Mutations in a nanobody designed against HxsD

The target is the His-Xaa-Ser system protein HxsD from Alteromonadales, or possibly one domain of it.

Target sequence: MNGIKIRDISNTEVVVIDTNMYSLAEVQASAYLYTEFASFNFKSEKDSIAVEIVSFPNSDLRADDISHLFKNQLFMESLRTTISKKTEIERNLILAYAFSNTPLVG

Starting nanobody, numbered sequentially rather than by an antibody scheme: DVQLVESGGGVVQPGGSLRLSCVASGYTSSIILIGWYRQAPGKEREKVAHILSFGVIHYADSAKGRFTISRDESKNTVYLQMNSLRPEDTAAYYCRALKPGPGGNYWGQGTLVTVSS

Predicted structure:
Amino acid sequence: MNGIKIRDISNTEVVVIDTNMYSLAEVQASAYLYTEFASFNFKSEKDSIAVEIVSFPNSDLRADDISHLFKNQLFMESLRTTISKKTEIERNLILAYAFSNTPLVG
Amino acid sequence: DVQLVESGGGVVQPGGSLRLSCVASGYTSSIILIGWYRQAPGKEREKVAHILSFGVIHYADSAKGRFTISRDESKNTVYLQMNSLRPEDTAAYYCRALKPGPGGNYWGQGTLVTVSS
């Protein structure tokens, strides 16, 4: 293995995430799906997270492709969170109603 | 689970053409990359071409200008049109699909392409 190497910036992308729009949990969940292809480094700021994406040398995916996939996944994670919160009360009421009308057996 | 079935391989003379097909079935909605790799005897498997889910296409240098990858979404099929074939293109050609997350690599069984006089 070579000694300490200065990072190869040509395989690097940086995505800046507004933490008023996305949670750290959503950012981490989205990055997790692509860790086979790149390392992800997070640098916290006041209202943002800088996500540094460094593709591995023999990666099947380029850093710019991973950046695109990551941003799309982050949107999907945020949408899933929003839908889950919005429907939680309705699901709980439906289940409570179904449970209260179902006789206990056994 | 994703299943990939390649077809279209065969024996062809130098300068000839072949079209490979890869039919994807199973749980295909989350595929982020589908494409073609090849492995010649005694060599490492190498990328030939792939299509990303957002439409971007990448070719290996050895394929540029001679090979074209395309997709027919209605048939869940990816094609590799190979023109101006050379003896060094002789290899087993494999279809690959990638889903995000661990264990998301899927490979077909391969189709053999032989380019010889």

All structures and effects on binding described here are a prediction model's estimates, presumably reasonable but not measured.

The first design carries R96→N in CDR3 and is predicted to bind much more weakly than the starting nanobody. R96 lies against target D60 and forms a salt bridge with it. With asparagine, which is shorter and uncharged, the nanobody cannot be placed reliably on the target. Losing the link to D60 is a plausible cause, and the starting sequence remains the incumbent.

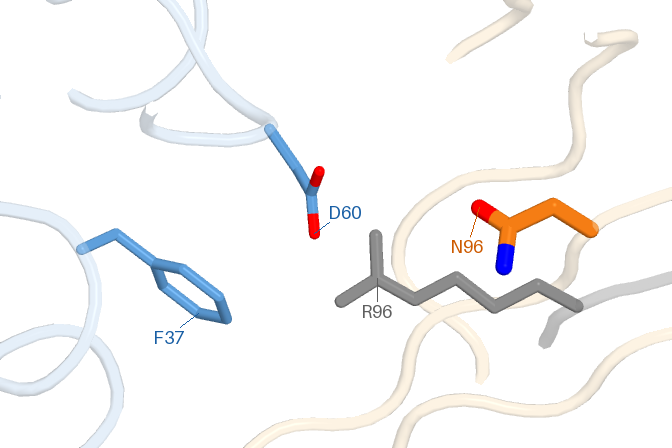
R96→N near target F37 and D60, with the old side chain in gray, the new one in orange and target residues in blue. Dashes in these pictures mark polar contacts in a single prediction; the discussion ignores those that don't recur across predictions.

F54→K, in CDR2, also weakens predicted binding sharply. The phenylalanine ring rests on D65, H68 and L69 of a target helix, whereas the lysine design has no well-defined binding mode. Although lysine could in principle pair with D65, this patch appears to need a broad nonpolar surface more than a positive charge.

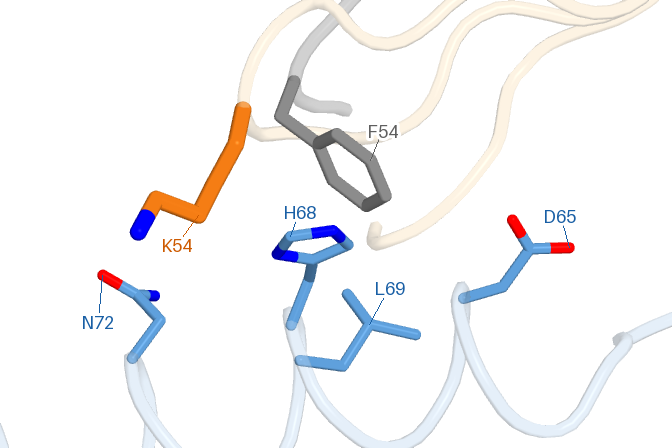
F54→K beside target D65, H68, L69 and N72.

With G101→V in CDR3, the nanobody is predicted to bind more weakly than the incumbent. G101 makes a backbone-to-backbone hydrogen bond with target L33, and valine loses it without finding a stable contact of its own. Binder R96, P100 and P102 also lose their packing on target D60, L33 and Y32, respectively. Valine branches close to the backbone and may force the loop into a less suitable shape.

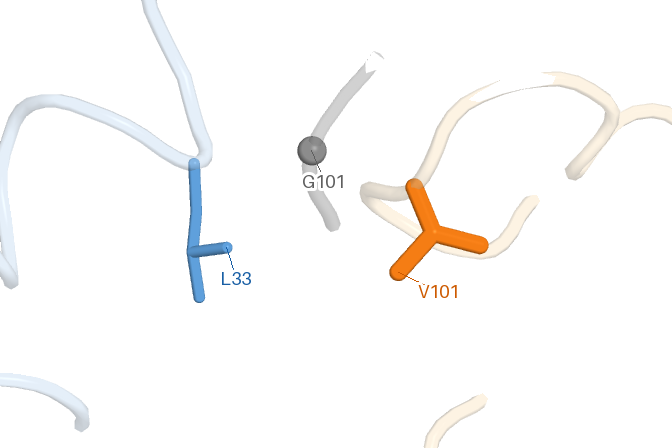
G101→V with target L33.

The CDR2 mutation H58→S leaves predicted binding about the same and is not kept. Histidine packs against and hydrogen-bonds to target R62 and D65. Serine makes no lasting contact, and binder R96 stops packing on target D60. The histidine's interactions therefore seem to add little overall, perhaps because exposed polar groups are served nearly as well by water.

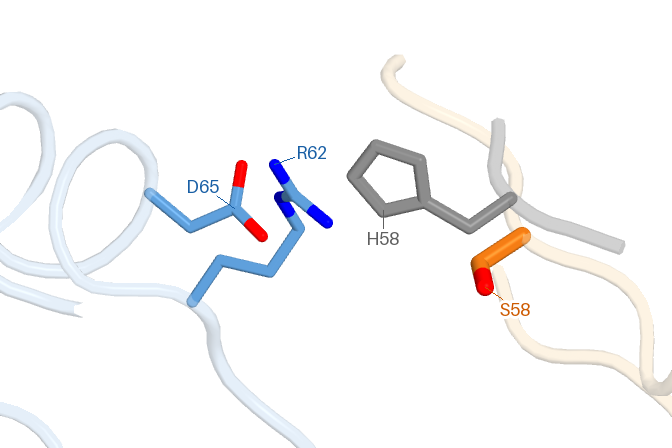
H58→S next to target R62 and D65.

A design with G101→L in CDR3 is predicted to bind more tightly and becomes the incumbent. Leucine preserves the backbone hydrogen bond to target L33 and adds packing against target Y32, L33 and E36, although binder P102 loses its contact with Y32. Glycine is thus dispensable here. Leucine branches one carbon farther out than valine, which may let it cover target surface without disturbing the backbone pairing.

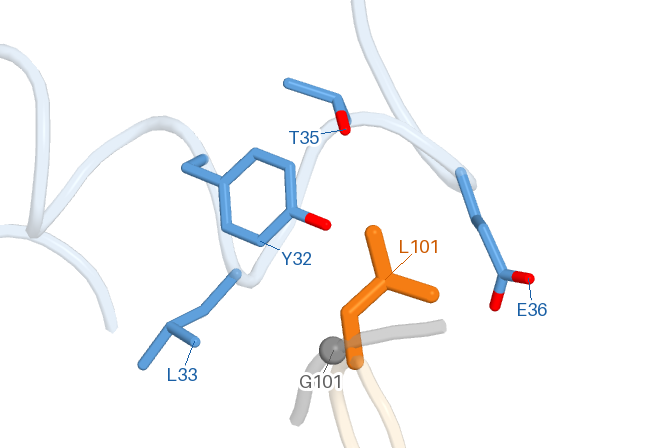
G101→L among target Y32, L33, T35 and E36.

On this new background, P100→A at the adjacent CDR3 position gives weaker predicted binding. Alanine touches target L33 and Y34 just as proline does, so the contacts do not explain the result. Proline's ring may help by restraining the loop next to the backbone hydrogen bond at position 101. P100 is retained.

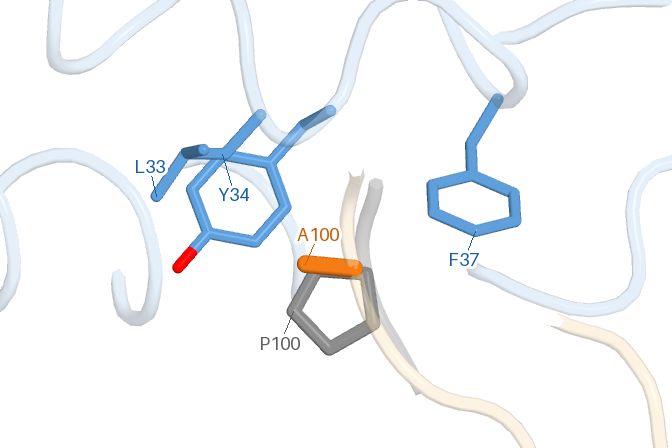
P100→A alongside target L33, Y34 and F37.

H58→R in CDR2 is predicted to tighten binding, and it joins G101→L in the incumbent. The histidine's hydrogen bonds to target R62 and D65 and its packing on D65 give way to a salt bridge with D65, while packing on R62 persists. This brings like charges close together, but the salt bridge apparently outweighs the repulsion. The flat guanidinium groups of arginines can also stack, which may ease the approach to R62.

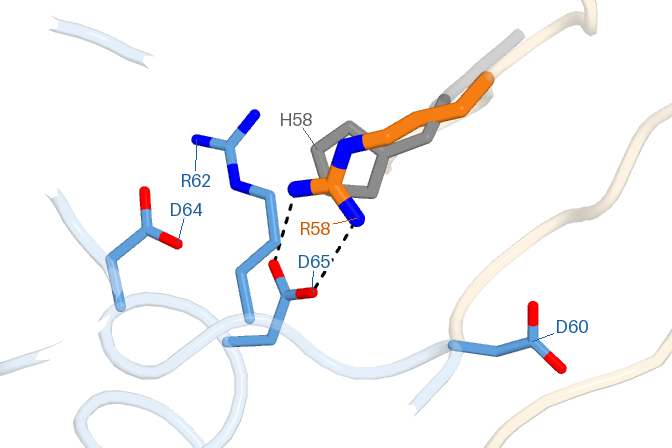
H58→R with target D60, R62, D64 and D65.

The next design, R58→K, is predicted to bind far more weakly than the new incumbent. Lysine keeps a positive charge near target R62 but neither packs on it nor forms the salt bridge with target D65. Elsewhere, binder H50 loses contact with target D60, and binder L98 with target L61. Lysine seems to pay the cost of the charge without the compensation that arginine obtains.

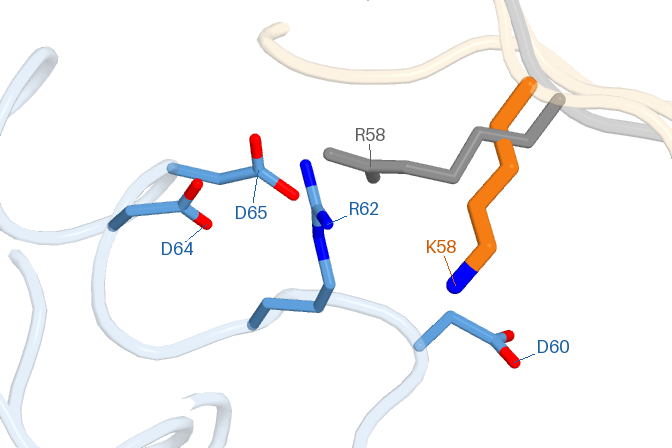
R58→K near target D60, R62, D64 and D65.

Predicted binding also falls steeply with L33→R in the binder's CDR1. In the incumbent, this leucine sits against target D60. Arginine keeps that packing and adds a salt bridge to D60 and a hydrogen bond to its backbone, while binder H50 loses its contact there. These apparent gains do not account for the outcome. One possibility is that a large cation crowds a site where other binder side chains already engage the aspartate.

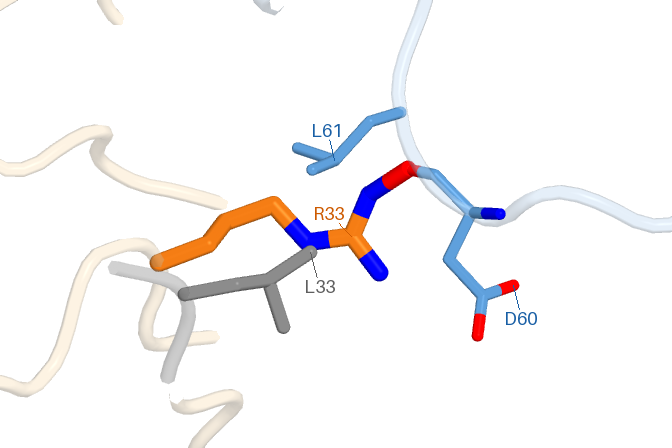
Binder L33→R beside target D60 and L61.

L98→G in CDR3 yields a design expected to bind much more weakly. Leucine lies against the hydrophobic target residues F37 and L61, and glycine holds on to neither. Contacts around target D60 shift as well, with binder K47 gaining packing and a hydrogen bond to its backbone as H50 disengages. That exchange probably cannot offset the lost nonpolar surface and the added flexibility of the loop.

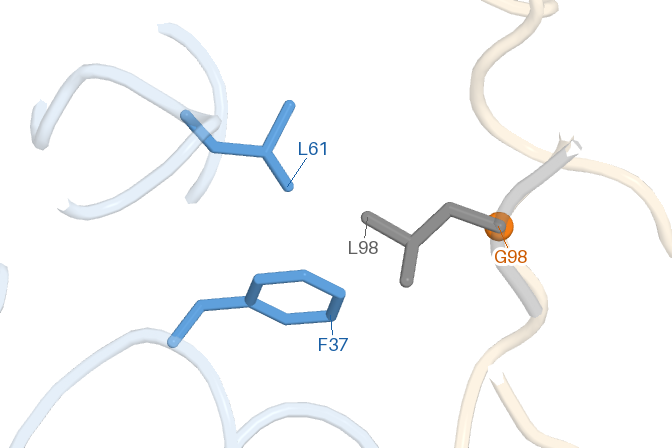
L98→G with target F37 and L61.

With L98→I at the same position, predicted binding is essentially unchanged, and the incumbent keeps leucine. Isoleucine still meets target F37 but not L61, which binder L52 now contacts instead. The packing of binder H50 on target D60 is lost. Taken with the glycine result, this suggests that position 98 needs hydrophobic bulk but allows some freedom of shape.

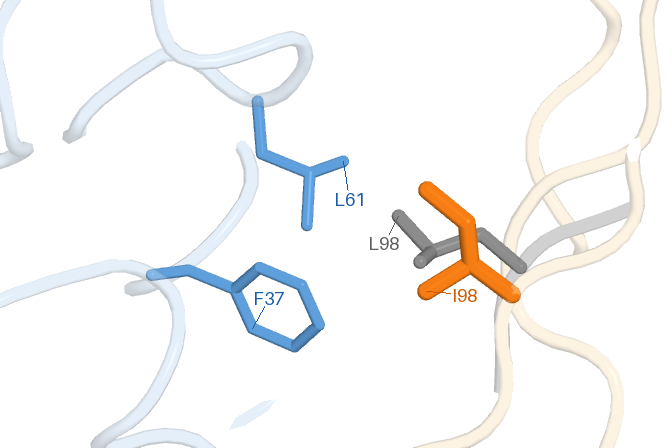
L98→I next to target F37 and L61.

The CDR2 mutation F54→I is predicted to weaken binding. Isoleucine maintains the contacts with target H68 and L69 but does not extend to D65 as the ring does. Binder H50 and L98 also come away from target D60 and L61, respectively. Hydrophobicity alone appears insufficient, and the wider aromatic face probably spans this helix better.

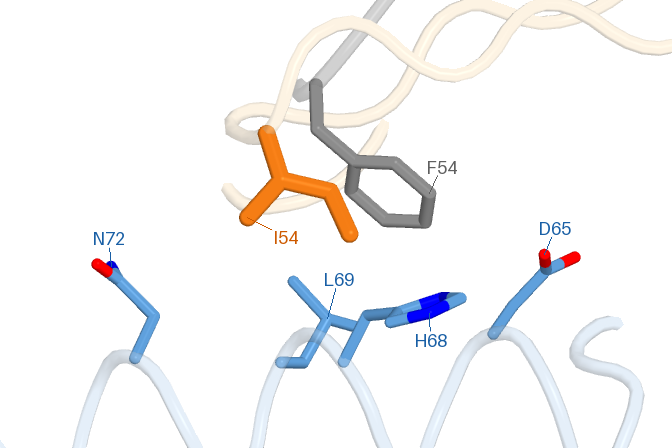
F54→I alongside target D65, H68, L69 and N72.

Reversing a CDR2 charge with R58→E gives a design predicted to bind more weakly. Glutamate forms a salt bridge with target R62 and sits near the like charge of target D65, the converse of arginine's arrangement. It does not pack on R62, and binder H50 loses its contact with target D60. With D60, D64 and D65 nearby, this part of the target may be too acidic to favor another carboxylate.

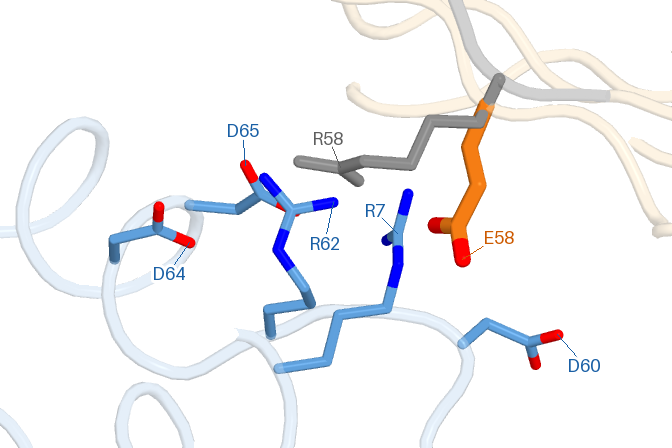
R58→E among target R7, D60, R62, D64 and D65.

V56→T, also in CDR2, makes no appreciable difference to predicted binding and is not carried forward. Neither residue is in consistent contact with the target. Exchanging a methyl group for a hydroxyl preserves the side chain's shape, and the added polarity presumably matters little outside the interface.

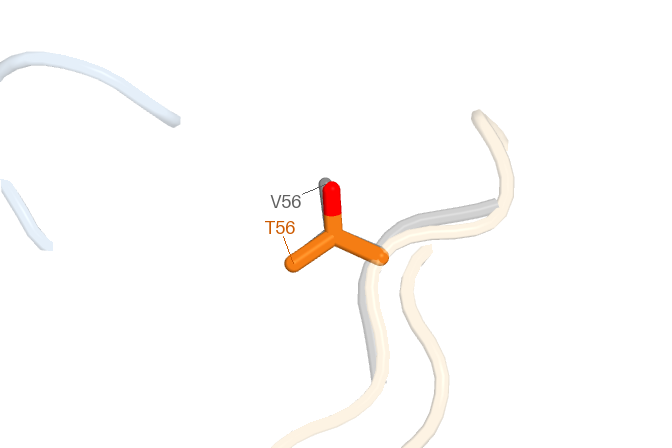
V56→T, with no target residue close enough to be drawn.

A design carrying L52→N in CDR2 is predicted to bind far more weakly. Leucine rests against target D65, while the asparagine design yields no dependable structure of the complex, so its contacts cannot be interpreted. A charged target residue does not necessarily call for a polar neighbor. Leucine may supply a close fit against the helix and help support nearby binder F54.

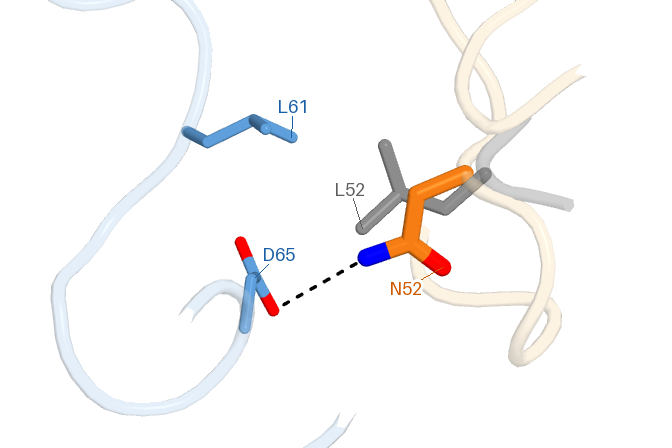
L52→N near target L61 and D65.

R58→W in CDR2 lowers predicted affinity relative to the incumbent. Despite its size, tryptophan finds no stable contact to replace arginine's salt bridge with target D65 and packing on target R62. Binder K47 gains a hydrogen bond to the backbone of target D60, and H50 loses its packing there. Arginine's advantage therefore seems to come from its combination of charge and geometry rather than from bulk.

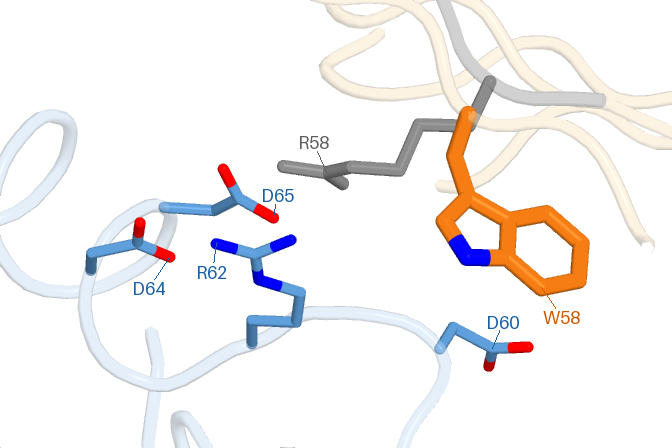
R58→W beside target D60, R62, D64 and D65.

With R96→Y in CDR3, the nanobody is predicted to bind about as tightly as the incumbent, which stays in place. Tyrosine replaces the salt bridge to target D60 with a hydrogen bond, and binder K47 packs on D60 in place of H50. A long side chain able to donate a hydrogen bond may be enough here, whereas asparagine is probably too short. The comparison is tentative because R96→N is modelled on the starting sequence.

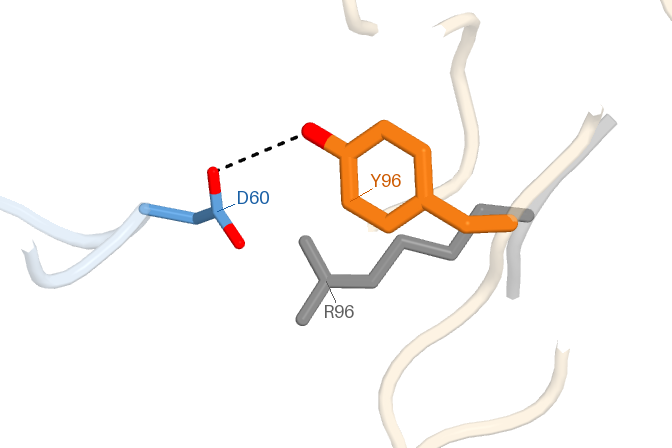
R96→Y with target D60.

The best design overall combines G101→L and H58→R. It is predicted to bind much more tightly than the starting nanobody, with moderate confidence in the modelled interface.

Final sequence: DVQLVESGGGVVQPGGSLRLSCVASGYTSSIILIGWYRQAPGKEREKVAHILSFGVIRYADSAKGRFTISRDESKNTVYLQMNSLRPEDTAAYYCRALKPLPGGNYWGQGTLVTVSS

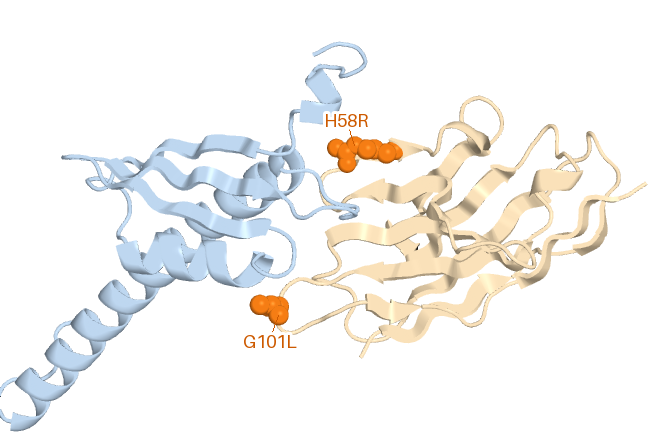
The whole final complex, with the target in pale blue, the binder in pale orange and the mutated side chains R58 and L101 as orange spheres.

The predictions favor a binder whose CDR3 lays nonpolar side chains along the target from Y32 to F37. Position 98 needs a hydrophobic residue such as leucine or isoleucine against target F37, and proline is preferred to alanine at 100. At 101, leucine adds packing while keeping the backbone hydrogen bond to target L33. Against the target helix bearing D65, H68 and L69, the favored CDR2 has leucine at 52, the aromatic ring of phenylalanine at 54, and arginine at 58 to pair with D65 while packing on neighboring R62. Target D60 is surrounded by binder L33, Y37, K47, H50 and R96, and position 96 appears to need a side chain that reaches it with a salt bridge or hydrogen bond.

The same predictions argue against lysine or isoleucine at binder position 54, asparagine at 52 or 96, glycine at 98 and valine at 101. They also disfavor choosing residues by charge alone on this largely acidic surface: arginine at binder position 33 and lysine at 58 both greatly weaken predicted binding, and neither glutamate nor tryptophan matches arginine at 58.